The target was a bacterial YdhG-like domain-containing protein, possibly a single domain of a longer chain. Its binding site combined exposed loops and a short strand with neighbouring helices, mixing acidic side chains with hydrophobic ones. The binder was a nanobody, numbered here sequentially along its chain.

Target sequence: MKYDITTVEDYLAALPASRRESMNRLRSIFLANLPEGLVETFRYGMISYEIPHEIYPAGYNVNPKIGVPFLSLASQKNFIGVYYVGLMVKPDVLKWFEDSYAKVVPTKIDRGKSCIRLKKQADIPYDLIKELCGKLSIEDYLVIYEKWKITKKNNK

Starting nanobody: QVQLQESGGGLVQAGGSLRLSCAASGIDISGDFLAWYRQTPGKQRERIAIITSRGLKMYVDSVKGRFTISRDDAKNTMYLQMNSLIPEDTAVYYCNLIRIRRGEASQFWGRGTQVTVSS

The two are predicted to dock like this:
């Protein structure tokens, strides 16, 4: 997985059989339901959905050579990780997701600032994750992103 | 067969205005991202403006405040209003359609229209 893997397809094919079904199903959900304007690539060991330079030429402020990250998906050692900017920038989406998660998954949500850790594959709330995909457009995120960049530059 | 046709270019005095149009055929521009590029001889094309499918507009600093991109999806056409033109704006202007479906980007280009700004 980590050595010569450069494509999403090779990454998925290299996964353990126990992870392949869930990862392919999540990928299919994201390809069908994430907002228009995102390109799929493989980056930093993850399936990455990014706003490309064709849309936003300045690129990612941390590394301008790459597109602006929006959502990433990875099979980690102990969990499947979903890393989504909406959890970080939209408190109402985060609260809605946590409340909805508690209604459909019997175990407590395991999350960080912008990530969801899916430890038990049988518990993955695919329908809820599909709904999450519609909670933030790339336009909404770019407005927030531009304001953040301008405020940081002007204040420092 | 997708075709993008620019019009509205020409010769204009510094300080003047031009309005470029890009009419699309063989494709419905609704839902796509639209951009204007320009190119001077010997240089790479420069993206100067983009309008998203939902109407958000973004510009490079050199044209911000002087140029306005717009779209009329019902007429399958986008526009570039160019005000306060300077000789450095002299270039071939290209319209560009960016279609992203299922995580893959494709682009369509017009043939270009010459804009010449005399001092």
């Amino acid at each position: 997985m980590k050595y010569d893997i450069t494509t999403v397809e090779d990454y998925l094919a290299a996964l353990p059989a126990s992870r392949r079904e869930s990862m392919n199903r999540l990928r299919s959900i994201f390809l069908a339901n994430l907002p228009e304007g995102l390109v799929e690539t493989f980056r930093y060991g993850m399936i990455s959905y990014e706003i490309p330079h064709e849309i936003y030429p300045a690129g990612y402020n941390v590394n301008p050579k790459i597109g602006v990250p929006f959502l990433s998906l990875a099979s980690q050692k102990n969990f499947i990780g979903v890393y989504y900017v909406g959890l970080m920038v939209k408190p109402d989406v985060l609260k809605w997701f946590e409340d909805s998660y508690a209604k459909v998954v019997p175990t407590k949500i395991d999350r960080g600032k912008s990530c969801i850790r899916l430890k038990k594959q049988a518990d993955i709330p695919y329908d809820l994750i599909k709904e999450l995909c519609g909670k933030l457009s790339i336009e909404d995120y770019l407005v927030i992103y531009e304001k953040w960049k301008i405020t940081k530059k002007n204040n420092k | 067969q997708v075709q993008l046709q620019e019009s509205g270019g020409g010769l204009v005095q510094a300080g003047g205005s031009l309005r470029l149009s890009c009419a699309a055929s063989g494709i419905d521009i609704s839902g796509d991202f639209l951009a204007w590029y320009r190119q001077t001889p010997g240089k790479q094309r420069e993206r100067i403006a983009i309008i998203t499918s939902r109407g958000l507009k973004m510009y490079v600093d050199s044209v911000k405040g002087r140029f306005t991109i717009s779209r009329d999806d019902a007429k399958n056409t986008m526009y570039l209003q160019m005000n306060s033109l300077i000789p450095e704006d002299t270039a071939v202007y290209y319209c560009n359609l960016i279609r992203i479906r299922r995580g893959e980007a494709s682009q369509f280009w017009g043939r270009g229209t010459q804009v010449t700004v005399s001092s």

In the starting model, the nanobody's Phe33, Ile50 and Ile100 gathered around target Ile55. In CDR2, Thr52 and Arg54 hydrogen-bonded to target Glu139, while in CDR3, Gly103 paired its backbone with target Glu40 and Arg101 formed a salt bridge with target Glu36. All structures were computed, and every effect described here came from comparing predicted interfaces, with nothing measured.

## Candidate 1: the CDR2 turn

S53G+R54K caused a large predicted loss. Ser53 had only grazed target Glu139, but Arg54 had lain against that residue, bonded to it through the backbone and hydrogen-bonded to target Ser137. The variant could not be placed reliably. Lysine keeps the charge without arginine's branched hydrogen-bonding group, and glycine may have loosened the turn.

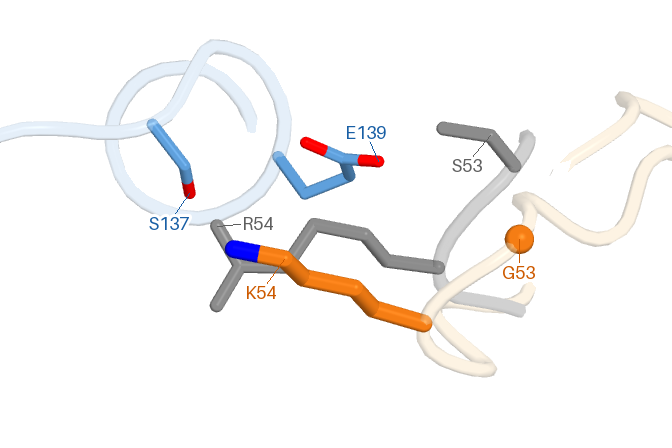
S53G+R54K near target Ser137 and Glu139, with old side chains gray, new ones orange and target residues blue. Throughout, dashed lines are the polar contacts of just the one model drawn; some don't hold up in repeat predictions, and the text doesn't count them.

## Candidate 2: positions 31 and 100

With G31R+I100P, the modelled interface deteriorated sharply, and no dependable arrangement emerged. Ile100 had nestled among target Gly37, Val39, Pro52 and Ile55, whereas Gly31 had just brushed Glu36. Proline could have cost hydrophobic contact and distorted CDR3, although the bulky new arginine may also have interfered.

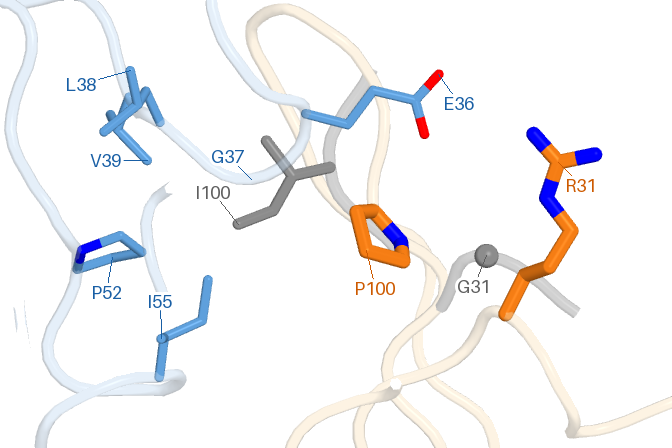
G31R+I100P beside target Glu36, Gly37, Val39, Pro52 and Ile55.

## Candidate 3: the flanks of CDR3

R99H+A105L improved predicted binding greatly and became the best design so far. Ala105 had scarcely reached target Val39, but leucine rested against Val39, Pro52 and Glu54. The nanobody's Arg54 also settled against target Ser137. Position 99 made no lasting contact before or after, so leucine covering a largely nonpolar patch was the likelier explanation.

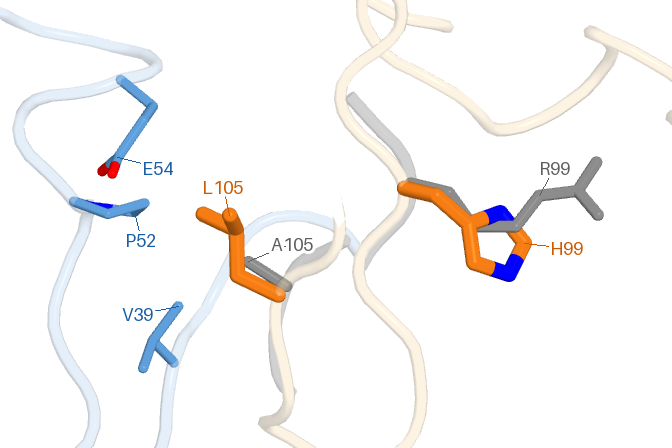
R99H+A105L with target Val39, Pro52 and Glu54.

## Candidate 4: positions 31 and 107

G31S+Q107N ranked lower than the best design so far. Both positions stayed at the margin, 31 near target Glu36 and 107 near target Glu54. Elsewhere, the nanobody's Arg54 lost its hydrogen bond to target Ser137, suggesting a small indirect shift in fit.

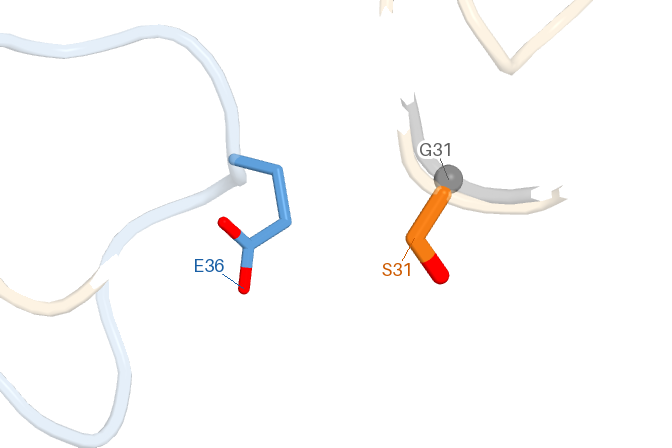
G31S next to target Glu36.

## Candidate 5: positions 31 and 102

Predicted affinity fell steeply with G31T+R102D, and the binder's placement became uncertain. Gly31 and Arg102 had made only glancing contact with target Glu36 and Leu31, respectively. Threonine may have constrained CDR1, or the reversal to negative charge may have been unwelcome at an acidic site.

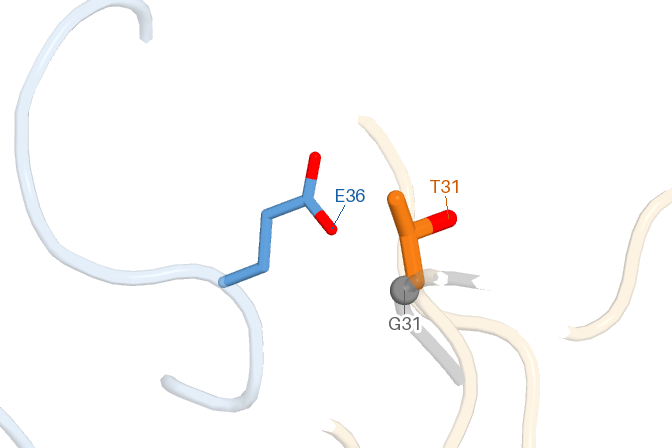
G31T next to target Glu36.

## Candidate 6: positions 33 and 105

F33Y+L105T ranked far lower and yielded no trustworthy complex. Phe33 had contacted target Glu36, Gly37, Ile55 and Ile138, while Leu105 had covered Val39, Pro52 and Glu54. Both substitutions brought a hydroxyl into largely nonpolar surroundings, where shedding its water could be costly.

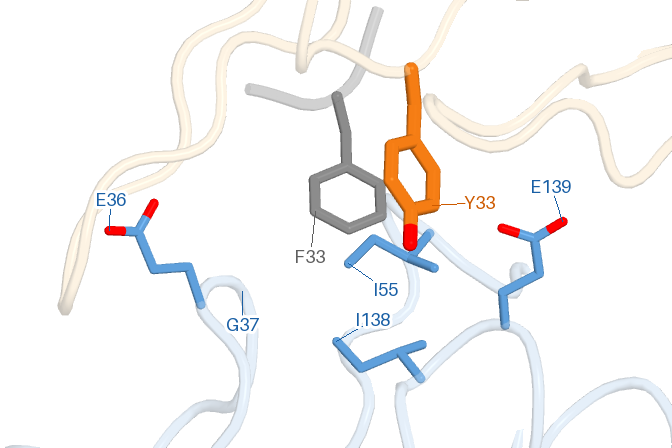
F33Y among target Glu36, Gly37, Ile55, Ile138 and Glu139.

## Candidate 7: positions 28 and 104

D28S+E104I gave a predicted gain and was carried forward as the best design so far. Neither position touched the target consistently in either form, so contacts did not explain the result. Removing negative charge may have eased repulsion from the site's glutamates.

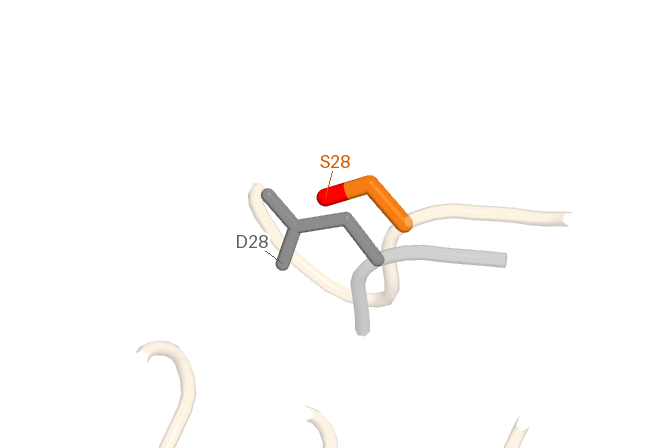
D28S, with no target residue close enough to be drawn.

## Candidate 8: arginines 54 and 102

R54G+R102N reduced predicted binding severely. Glycine made a backbone hydrogen bond to target Glu139, but Arg54's bond to Ser137 and its close fit against both residues were gone. Arg102, which in the best design so far leaned on target Leu31, gave way to an asparagine that hardly reached it. Lost reach and lost positive charge were both plausible causes.

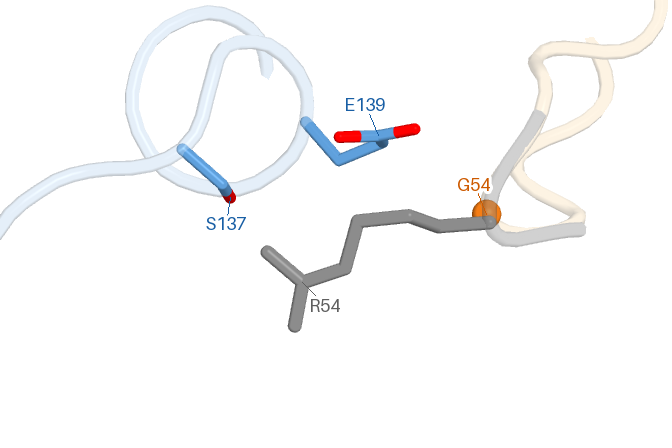
R54G beside target Ser137 and Glu139.

## Candidate 9: positions 33 and 106

With F33A+S106T, predicted affinity rose, making this the best design so far. Alanine kept the contact with target Ile55 but gave up those with Glu36, Gly37 and Ile138, and position 106 stayed clear of the target. Elsewhere, the nanobody's Leu56 gained contact with target Leu142, while Arg47 lost a hydrogen bond to the backbone of target Ile55. Removing the ring may have let the surfaces settle into a better fit.

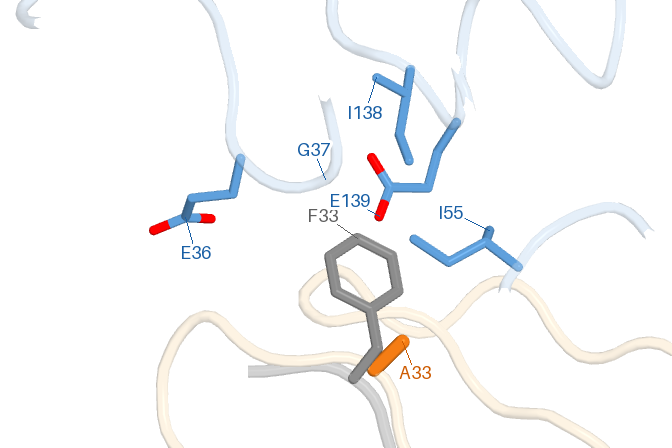
F33A among target Glu36, Gly37, Ile55, Ile138 and Glu139.

## Candidate 10: positions 31 and 105

G31E+L105V brought a large predicted loss. The shorter valine still met target Val39 and Glu54 but missed Pro52. The nanobody's Ile100 gained contact with target Ile55 as Ala33 lost it. Glu31 remained at the fringe of target Glu36, where like charges might have repelled, so valine's reach was only one possible cause.

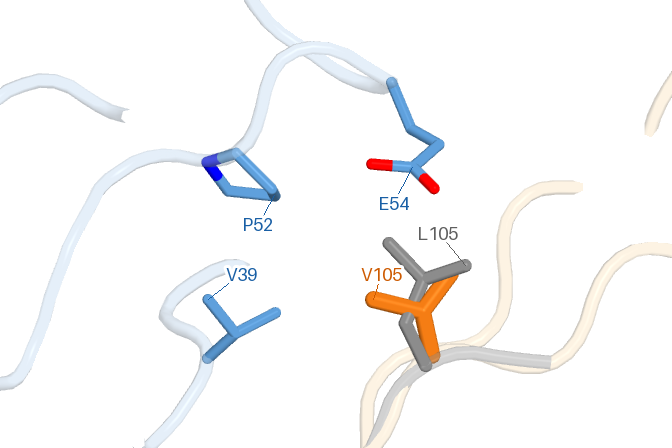
L105V with target Val39, Pro52 and Glu54.

## Candidate 11: within CDR1

The modelled interface deteriorated badly with G31K+A33L. Leucine touched target Ile55 as alanine had, and lysine gained no real hold on Glu36. Meanwhile, the nanobody's Arg54 lost its backbone bond to target Glu139, Leu56 left Leu142, and Ile100 left Val39. The added bulk seemed to have nudged the binder away from its other contacts.

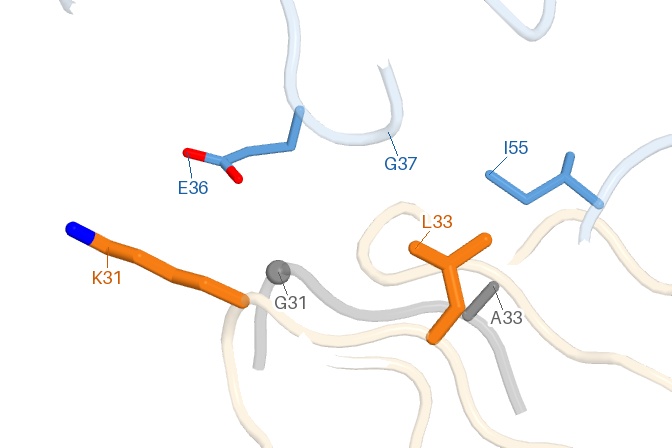
G31K+A33L near target Glu36, Gly37 and Ile55.

## Candidate 12: positions 33 and 102

A33I+R102N ranked far below the best design so far. Isoleucine still met target Ile55, and position 102 stayed on the edge of Leu31. The nanobody's Arg54, Leu56 and Ile100 lost the same contacts as in the previous candidate. This recurrence with a different partner substitution pointed to branched bulk at 33, without isolating it.

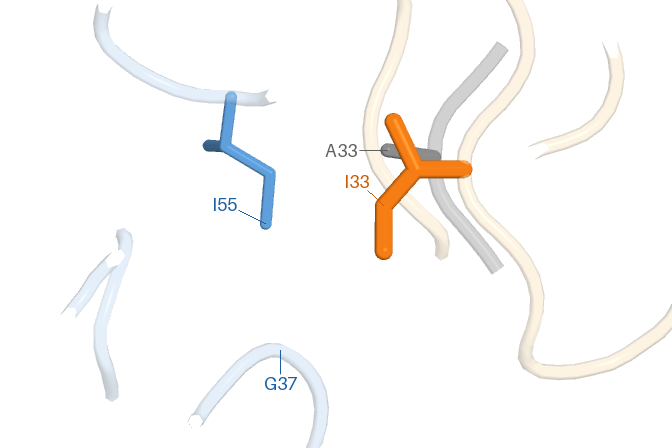
A33I beside target Gly37 and Ile55.

## Candidate 13: positions 58 and 100

For M58N+I100W, predicted binding was greatly reduced, with no reliable placement. Met58 had only skimmed target Ile55 and Tyr56, while Ile100 had fitted against Gly37, Val39 and Pro52. Tryptophan was perhaps too large for that space, though the polar asparagine could have contributed.

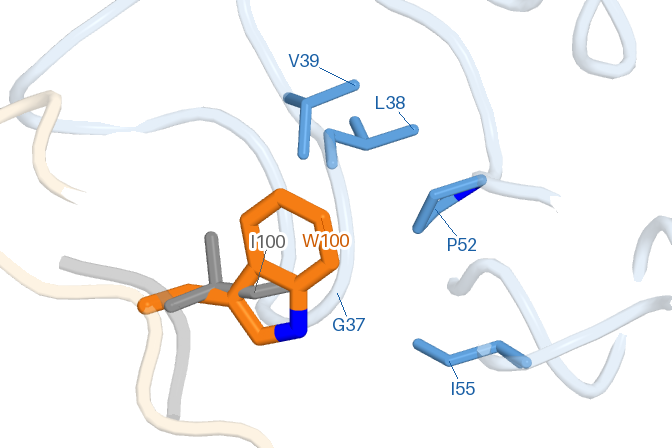
I100W laid onto the earlier design's pose, near target Gly37, Leu38, Val39, Pro52 and Ile55.

## Candidate 14: positions 31 and 50

G31P+I50Y sent predicted affinity down sharply. Tyrosine preserved position 50's contact with target Ile55, and proline stayed marginal to Glu36. However, the nanobody's Ala33 lost Ile55 and Arg54 lost its backbone bond to target Glu139. The larger ring may have propped the surfaces apart, or proline may have reshaped CDR1.

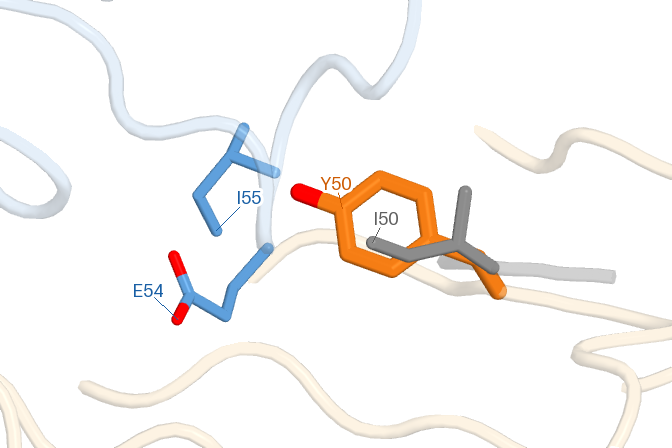
I50Y beside target Glu54 and Ile55.

## Candidate 15: within CDR2

The modelled interface deteriorated with I50V+T52S. Serine retained threonine's hydrogen bond and close contact with target Glu139. Valine, however, only brushed target Glu54 and Ile55, whereas isoleucine had sat firmly against Ile55. The shortening at 50 was therefore the more apparent cost.

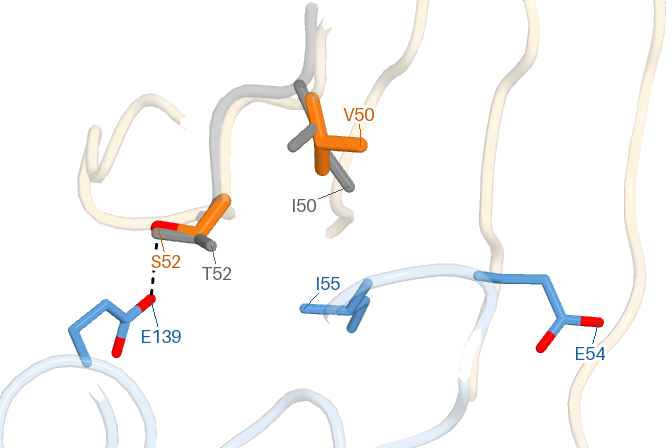
I50V+T52S with target Glu54, Ile55 and Glu139.

## Candidate 16: positions 54 and 102

R54T+R102S produced a heavy predicted loss. The binder adopted a different pose, in which Thr54 hydrogen-bonded to target Glu146 instead of engaging Ser137 and Glu139. Ser102 lost even the faint contact with target Leu31. The arginines may have helped to orient the nanobody on this acidic surface.

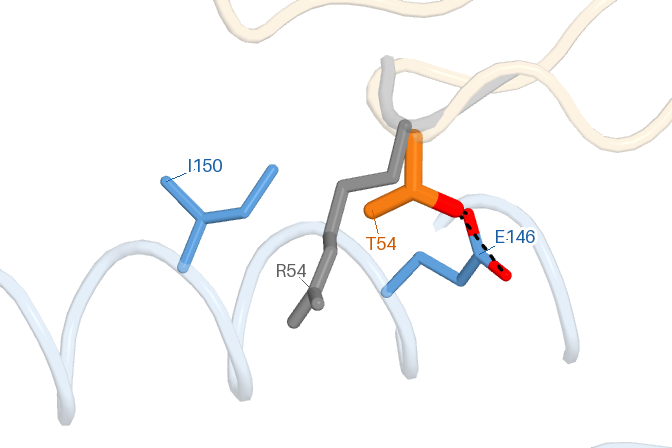
R54T near target Glu146 and Ile150, with the old binder laid onto the new pose.

## Candidate 17: within CDR3

R102N+L105A ranked much lower. Asparagine, like the arginine before it, was marginal to target Leu31. Alanine lost target Pro52 and Glu54 and only grazed Val39. This mirrored the earlier gain with leucine, although the lost charge at 102 may have added to the cost.

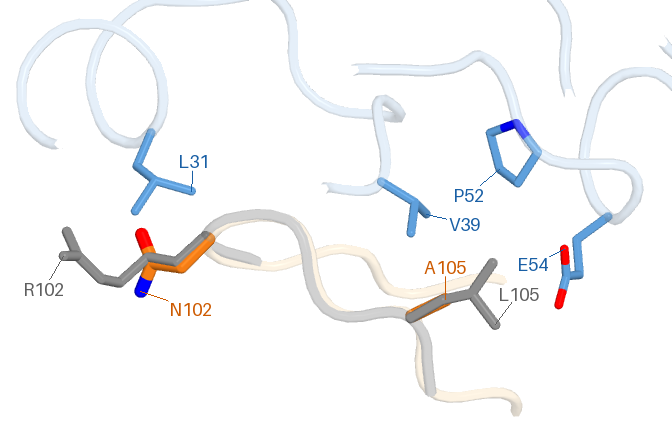
R102N+L105A with target Leu31, Val39, Pro52 and Glu54.

## What the target favored

The best design overall was candidate 9, carrying D28S+F33A+R99H+E104I+A105L+S106T. It ranked far higher than the starting nanobody, and its interface was predicted with confidence.

Final nanobody: QVQLQESGGGLVQAGGSLRLSCAASGISISGDALAWYRQTPGKQRERIAIITSRGLKMYVDSVKGRFTISRDDAKNTMYLQMNSLIPEDTAVYYCNLIHIRRGILTQFWGRGTQVTVSS

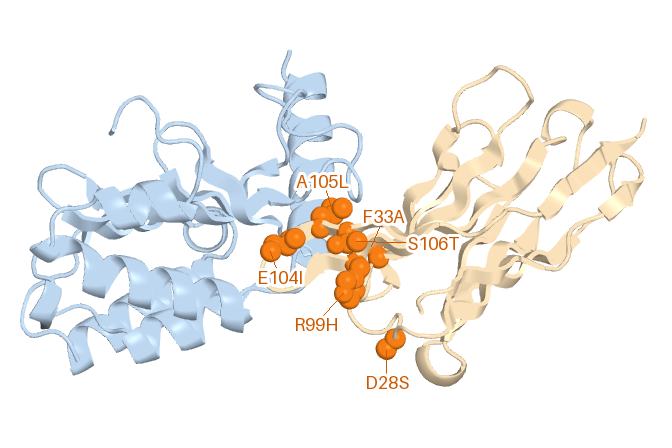
The final complex, with the target pale blue, the binder pale orange and side chains that differ from the start as orange spheres.

Because substitutions came in pairs, preferences at single positions remained inferences. The predictions favored medium-sized aliphatic side chains over the target's Val39 and Pro52: isoleucine at binder position 100, and at 105 a leucine long enough to span both and reach Glu54. Against target Ile55, they favored isoleucine at 50 and a small alanine at 33.

Around this core, the binder's Thr52 offered a hydroxyl to target Glu139, Arg54 lay along Ser137 and Glu139, and Leu56 met Leu142. Binder Ile98 rested on target Glu54, Arg47 hydrogen-bonded to the backbone of His53 and Glu54, and Gly103 paired with the backbone of Glu40.

The predictions argued against shorter or polar residues at 105, proline or tryptophan at 100, valine or tyrosine at 50, and leucine, isoleucine or tyrosine at 33. Every candidate that replaced Gly31, Arg54 or Arg102 ranked lower. Overall, the models favored a binder that kept those arginines, carried less negative charge and covered the hydrophobic patch without crowding it.